The target is a CesD/SycD/LcrH family type III secretion system chaperone from Stenotrophomonas, possibly just one domain of it. The site lies on its N-terminal helices and their connecting loops, a mix of aliphatic, aromatic and charged side chains.

Target sequence: MVEALLESLRSGVTLRELKGVDDTTMEAVYAYAHQFYVNGQLDEAEKFFRFLYMFDFHNGDYVFGLASVYQLKKDYQKAIDLYAVAYALVRQDERPLFHAGQCHLALGRRGMARGCFEDVLSRCRDEEMADRARTYLELIAEGAPKDAFDSTAAE

Starting minibinder, 77 residues: MDLKELIKELESDDDNDEEIKELKKQMKAIYSVIQELASIDGDDDDDDDSEIAELAEDLFEILFKFYRFKKRAAKKK

Predicted complex (target, then binder):
């Protein structure tokens, strides 16, 4: 058991794969992480999502959730880095790219944000998300002040 | 802090509330993970194992505060 865990760390195999952690346990932890997130208990949500991510770094939902927590905590660069990981893990999910754009705006990186939202529009099949991305692009083009974006970032 | 005392409290209670029962089940699963990680003979500064164990302990303690709160609310009724 101990030797197997050490071998997992050396080989890069996830702890979930090595330990065979029950799916119902991972699902329960995820549900609590999400509940804390929705309730605004961001420090708790962070710990739960970090646990999930460290146990299964191949699961895009876990890293996306962690990135979302950092975004709400206004740790925008951490959020961007983790959204990039989430985007790489899930082929047909543009949510991480959209939210990375929001984080770039919060950091004043309008050019990077514009690139993110344009890429969302070019790839996204979700009409509601496309409309939101278009709204951000219009605000960027109009030179809207930073606080004009906050009312649309809550999602 | 003293997880062995907390788990004894958790196991000694007989709860009728379905939400509390489910919470206890999930906490016991997390505790099982903590025990497995602690079986690593590890004073070593093994960065990832130590961090993961500490994180799992944090999760357990957070859920235990939640458990006590719900137990106290149930007793008042």
């Amino acid at each position: 058991m101990v030797e197997a865990l050490l071998e997992s760390l050396r080989s890069g195999v996830t702890l979930r794969e090595l330990k065979g952690v029950d799916d119902t346990t991972m699902e329960a932890v995820y549900a609590y992480a999400h509940q804390f997130y929705v309730n605004g208990q961001l420090d708790e949500a962070e710990k739960f999502f970090r646990f999930l991510y460290m146990f299964d770094f191949h699961n895009g939902d876990y890293v996306f959730g962690l990135a979302s927590v950092y975004q709400l905590k206004k740790d925008y660069q951490k959020a961007i880095d983790l959204y990039a990981v989430a985007y790489a893990l899930v082929r047909q999910d543009e949510r991480p790219l959209f939210h990375a754009g929001q984080c770039h705006l919060a950091l004043g990186r309008r050019g990077m944000a514009r690139g993110c939202f344009e890429d969302v529009l070019s790839r996204c099949r979700d009409e509601e998300m496309a409309d939101r991305a278009r709204t951000y692009l219009e605000l960027i083009a109009e030179g809207a002040p930073k606080d004009a974006f906050d009312s649309t970032a809550a999602e | 802090m003293d997880l062995k005392e907390l788990i004894k409290e958790l196991e000694s209670d007989d709860d009728n509330d379905e939400e509390i029962k489910e919470l206890k089940k999930q906490m016991k699963a997390i505790y099982s993970v903590i025990q497995e990680l602690a079986s690593i003979d590890g004073d070593d500064d093994d960065d990832d194992d130590s961090e993961i164990a500490e994180l799992a302990e944090d999760l357990f303690e957070i859920l235990f505060k939640f458990y006590r709160f719900k137990k106290r609310a149930a007793k008042k009724k």

Every structure and binding outcome here was computed, with no experimental measurement behind it. All changes were to the binder, each variant built on the running best. That was initially the starting design, which the modelling could not place reliably on the target.

The first variant combined V33S, D41I and L55M, which tended to worsen predicted binding. It removed a hydrophobic side chain from helix 2 and added one to a loop, but no dependable binding mode emerged to explain the drop.

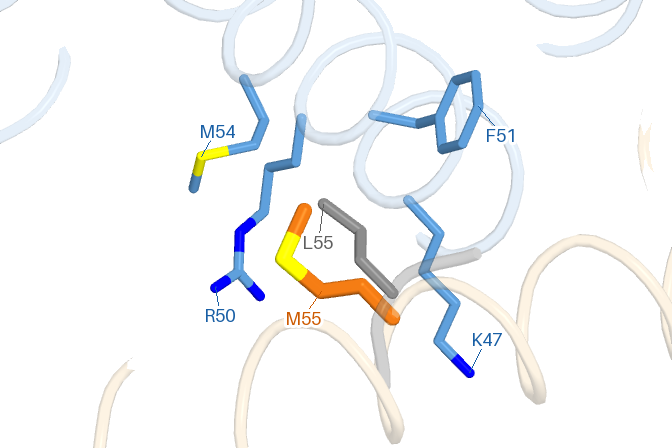
L55M near target Lys47, Arg50, Phe51 and Met54, with the old side chain gray, the new one orange and target residues blue. Only one of the repeated predictions is pictured each time, with dashes for its possible hydrogen bonds; some don't hold up in repeat predictions, and the text doesn't count them.

With S39N, L59K and I62A applied, binding was presumably reduced. Helix 3 gave up two large hydrophobic side chains, a plausible cost, although the placement remained uncertain.

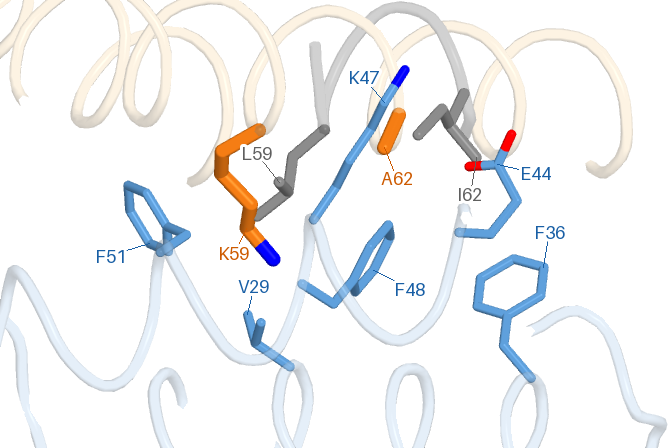
L59K and I62A with target Phe36, Glu44, Lys47, Phe48 and Phe51.

Edited by L55I, I62V and L63H, the binder was predicted to bind less strongly. These changes made helix 3 more beta-branched and more polar, with no trustworthy contacts to show which mattered.

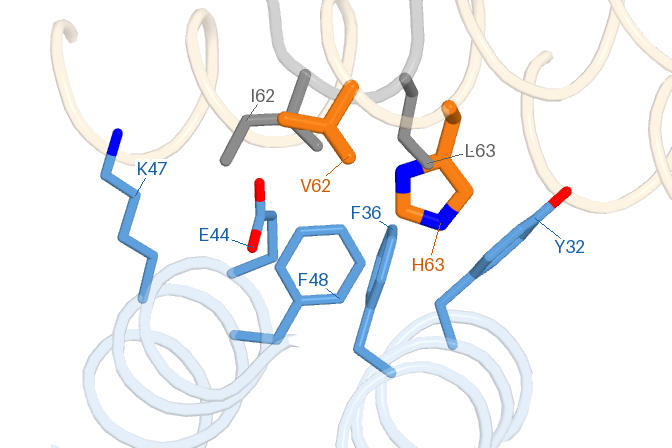
I62V and L63H with target Tyr32, Phe36, Glu44, Lys47 and Phe48.

The L55N, I62M and F66M variant performed worse than the running best in the modelling. Asparagine is polar and a poor helix former, so it may have been a liability, but the complex stayed unresolved.

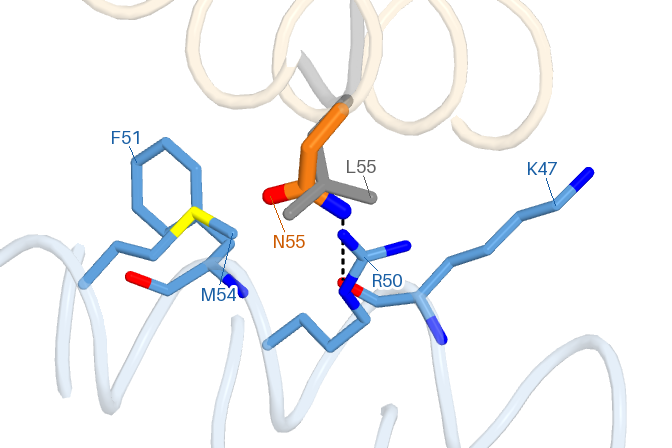
L55N with target Lys47, Arg50, Phe51 and Met54.

Next came E36F, D48I, L55Q and F66Y, which lowered predicted binding. Two acids became hydrophobic while two helix 3 side chains became more polar, and the binder found no settled position.

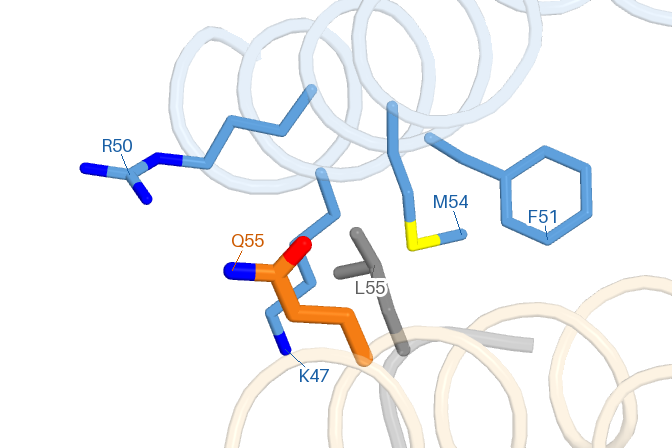
L55Q with target Lys47, Arg50, Phe51 and Met54.

With Q26E, E36W, D49L and L59Y, expected binding was reduced. The added aromatic bulk did not produce a credible docking arrangement.

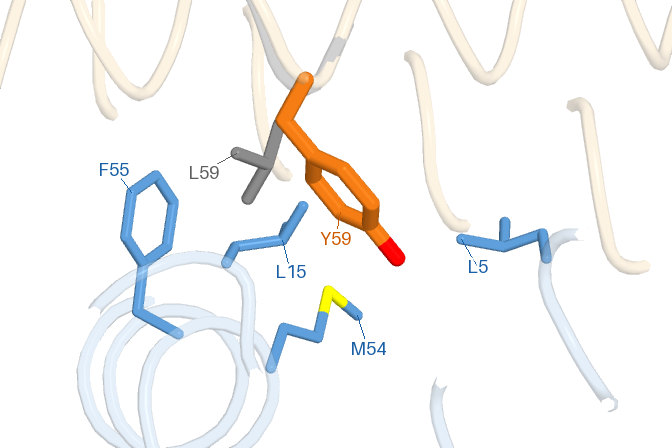
L59Y with target Leu5, Leu15, Met54 and Phe55, the old binder overlaid on the new pose.

Given L23V, I52K and Y67R, the binder was predicted to hold the target less strongly. Two uncharged helix 3 residues became positive, though there was no reliable interface to interpret.

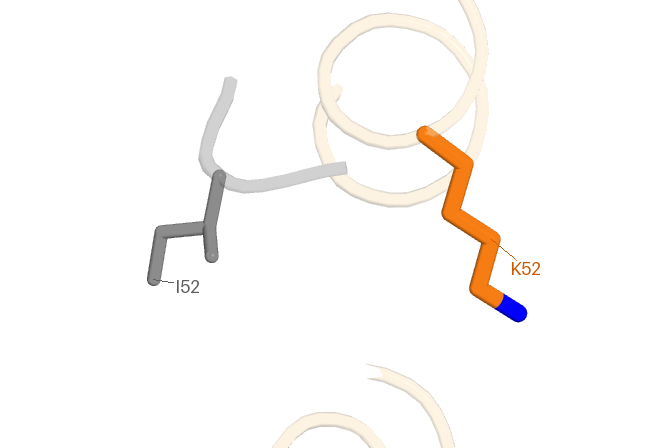
I52K, with the old binder overlaid on the new pose and no target residue close enough to draw.

The A29P, D41Y and L59F variant was computed to do worse than the running best. Proline within helix 2 would be expected to disrupt backbone hydrogen bonding, but its effect was not isolated, and the placement was still doubtful.

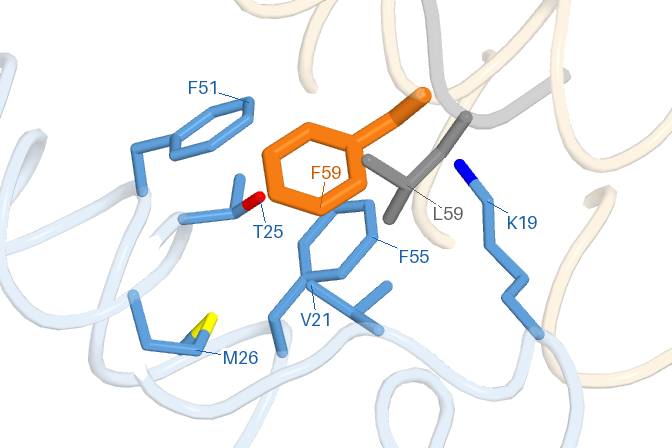
L59F with target Lys19, Val21, Thr25, Met26, Phe51 and Phe55, the old binder overlaid on the new pose.

Combining I30M, E51F and L55N tended to worsen modelled binding, again without a clear binding mode. Every replacement of binder Leu55 so far had accompanied a loss, always alongside other changes.

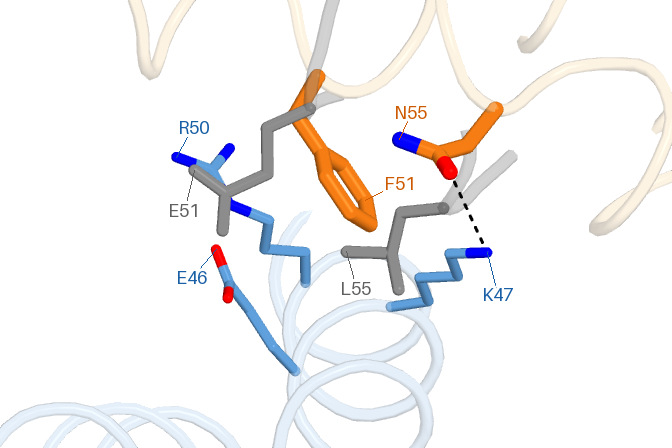
E51F and L55N with target Glu46, Lys47 and Arg50, the old binder overlaid on the new pose.

With I30S, D41E, E51S and I52M in place, binding was presumably weaker. Two serines may have made the helices less stable, but there were no dependable contacts to consult.

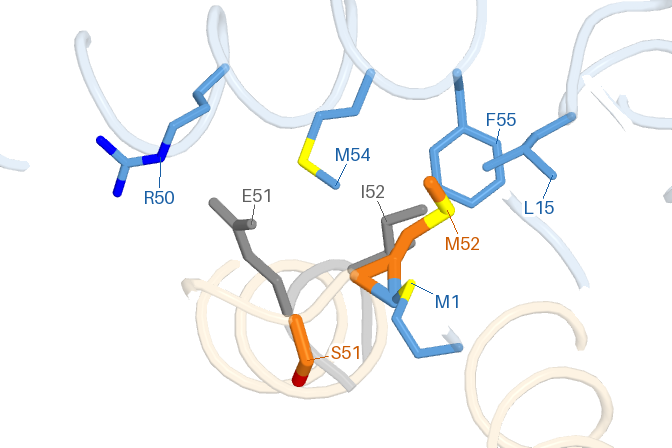
I52M and E51S with target Met1, Leu15, Arg50, Met54 and Phe55.

Edited by K4E, L23V and E36Q, the binder was predicted to bind about as strongly as before. Its position remained uncertain, and the starting design stayed the running best.

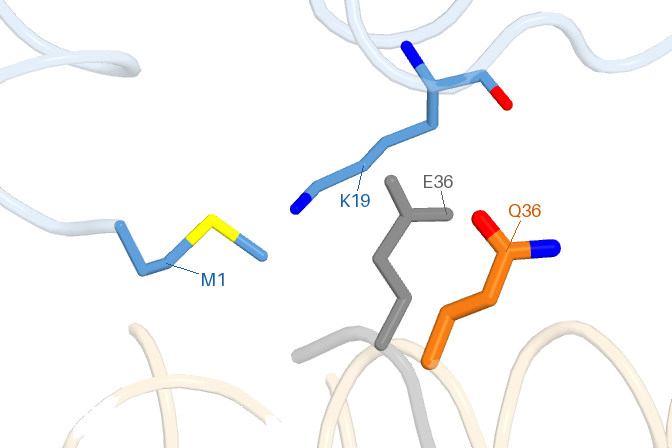
E36Q with target Met1 and Lys19.

The I30F, S39Y, D49R and A56N variant fell behind the running best in the predictions. Two new aromatics on helix 2 and a charge reversal on helix 3 left the docking undefined.

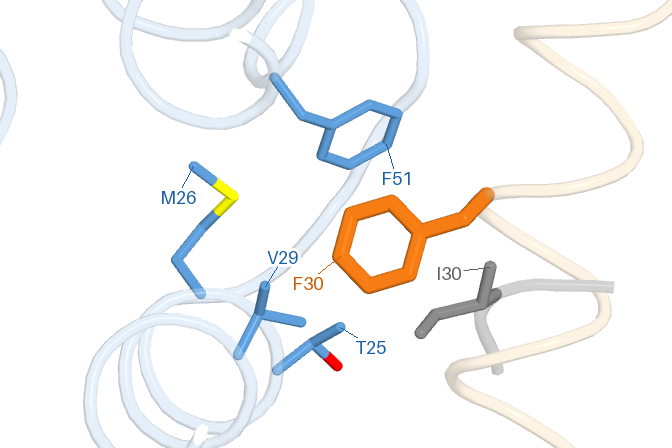
I30F with target Thr25, Met26, Val29 and Phe51.

Then came Q26H, E36Q and K70M, which greatly improved predicted binding and became the running best. The binder now had a well-defined position. Its His26 rested against target Thr24, Thr25 and Ala28 and hydrogen-bonded to Thr25, a good match for a ring offering both a flat face and polar nitrogens. Binder Gln36 lay against target Lys19 and hydrogen-bonded to its backbone; unlike glutamate, a glutamine amide can donate as well as accept. Binder Met70 made no lasting contact. E36Q had already appeared in a neutral variant, so it probably was not sufficient alone. His26 is an appealing explanation, but was never tested separately.

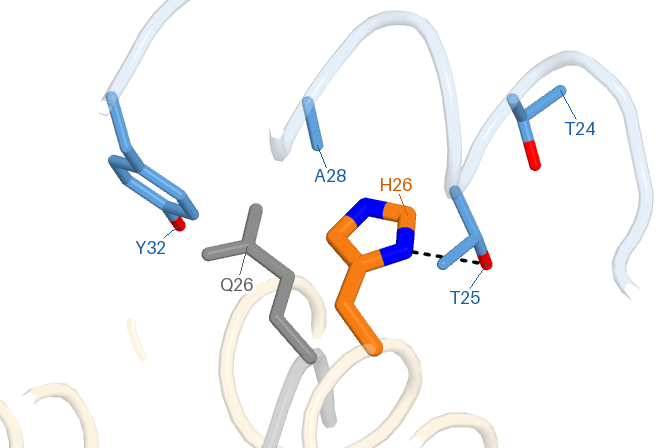
Q26H with target Thr24, Thr25, Ala28 and Tyr32.

With D48Y, D49Y and I52L applied, predicted binding was enhanced, and all three were carried forward. Neither aspartate had engaged the target consistently. Binder Tyr48 now covered target Leu15 and Met54 and hydrogen-bonded to the Met54 backbone, while binder Tyr49 also reached Leu15. Binder Leu52 kept the isoleucine's contacts with target Leu15 and Met54 and added Phe51. The start of helix 3 thus faced a greasy patch, and burying it under rings and a leucine likely suited it better than leaving two carboxylates nearby.

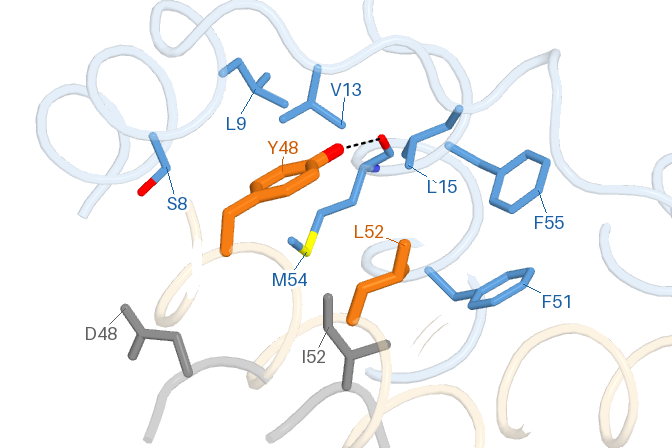
I52L and D48Y with target residues including Ser8, Leu15, Phe51, Met54 and Phe55.

Edited by E22A, L23V, M27I and F66L, the binder was predicted to bind more strongly, making this the new running best. Binder positions 22 and 27 had no persistent target contact before or after. Binder Leu23 had leaned on target Tyr32, which the shorter valine only grazed, while binder Leu66 met that ring where phenylalanine had made no stable contact. Binder His26 also moved onto Tyr32, hydrogen-bonding to it instead of target Thr25. Elsewhere, binder Leu52 gained target Phe55 as binder Val33 lost it, and binder Ala29 left Thr25. A better fit around Tyr32 may explain the gain, though no single change can take the credit.

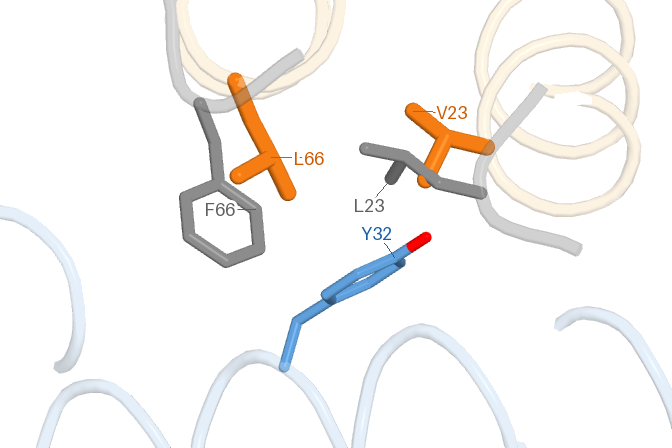
L23V and F66L with target Tyr32.

The V23I, Y49W, E51L and L66V variant was computed to perform far worse than the running best, and was dropped. Binder Ile23 made fuller contact with target Tyr32, but Val66 only brushed Tyr32 and Phe36, and binder His26 lost both its hydrogen bond and its contact with Tyr32. Binder Trp49 touched target Val13, as Tyr49 did by this stage. Binder Leu51 still met target Met54 but could not form the glutamate's salt bridge to target Arg50. A new contact between binder Ile30 and target Phe51 apparently did not offset losing these polar interactions.

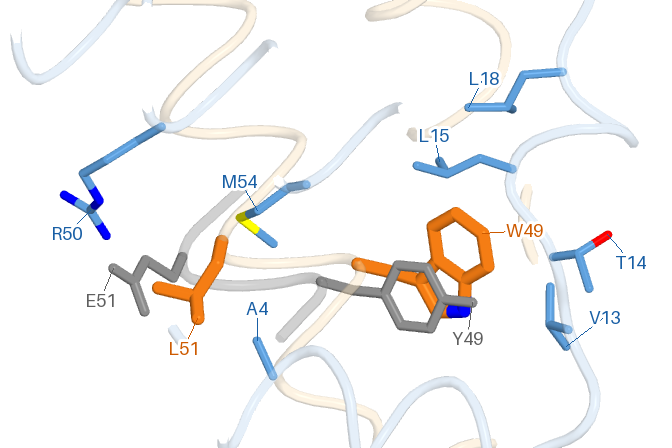
Y49W and E51L with target residues including Val13, Leu15, Arg50 and Met54.

Another variant carried I30L, L52E and L63M, which sharply worsened predicted binding, so none was kept. Binder Leu52 had nestled among target Leu15, Phe51, Met54 and Phe55, whereas glutamate retained only Met54. The cost of putting a charge in that hydrophobic cluster is the likeliest cause. Binder Leu30 engaged target Phe51 more fully than isoleucine had, and binder Met63 kept the leucine's contacts with target Tyr32 and Phe48. The whole binder also shifted: its Val33 regained target Phe55, but its Gln36 lost target Leu18 and Lys19, including the backbone hydrogen bond.

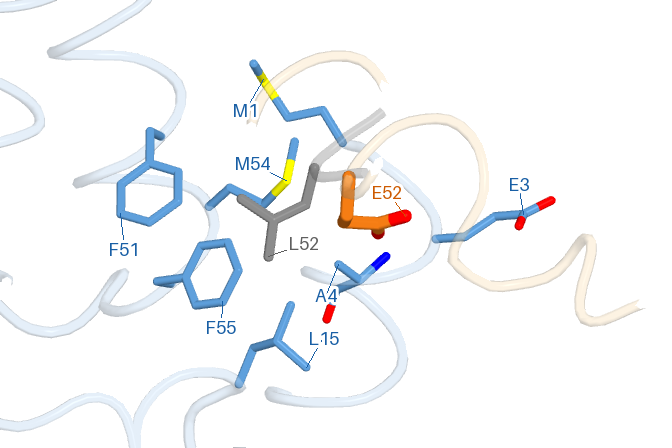
L52E with target residues including Leu15, Phe51, Met54 and Phe55.

With H26W, D46I and L63V applied, binding was presumably much reduced, and the running best stood. The binder could no longer be placed reliably. Its His26 had fitted against target Ala28 and Tyr32, hydrogen-bonding to the latter, and its Leu63 had contacted target Tyr32 and Phe48. Tryptophan may have been too bulky and valine too short for those spots. Binder Asp46, in the loop, had no consistent target contact to lose.

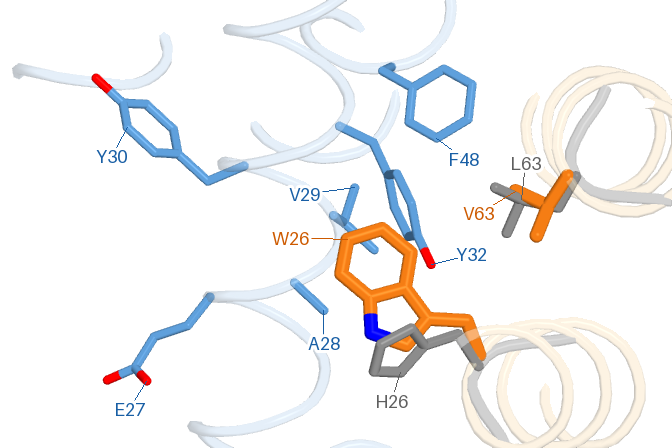
H26W and L63V with target residues including Ala28, Tyr32 and Phe48, the variant overlaid on the earlier design's pose.

The best design overall carried E22A, L23V, Q26H, M27I, E36Q, D48Y, D49Y, I52L, F66L and K70M. Its predicted binding was far better than the start's, with a confidently modelled interface.

Final sequence: MDLKELIKELESDDDNDEEIKAVKKHIKAIYSVIQQLASIDGDDDDDYYSELAELAEDLFEILFKLYRFMKRAAKKK

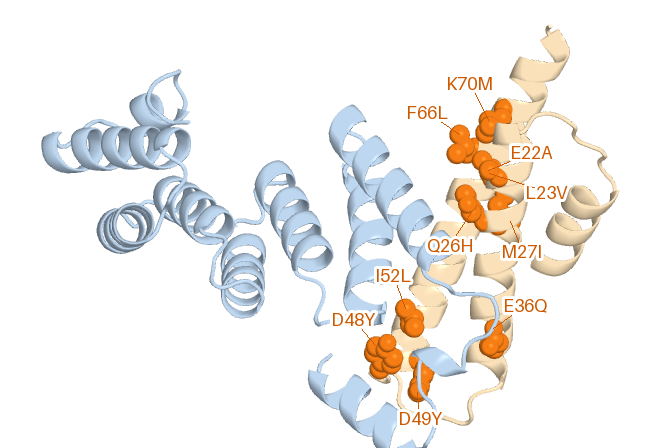
The whole final complex, target pale blue and binder pale orange, with side chains that differ from the start as orange spheres.

For this target, the predictions favor a hydrophobic stripe along binder helix 3. Tyrosine at 48 and leucine at 52 cover the target patch around Leu15 and Met54, with a second tyrosine at 49 beside target Val13. Binder Leu55, Leu59, Ile62, Leu63 and Leu66 continue the stripe across target Phe51, Phe48, Phe36 and Tyr32, and Val33 on binder helix 2 helps cover Phe51.

They also favor polar partners along its edges: acids at binder 51 and 58 for target Arg50 and Lys47, histidine at 26 for target Tyr32, and Ser32 and Gln36 for the target Lys19 backbone. Since changes always came in groups, these preferences are inferences. The things to avoid appear to be charged or polar residues within the stripe, especially at 52, short valines at 63 or 66, a bulky ring at 26, and giving up the salt bridge at 51.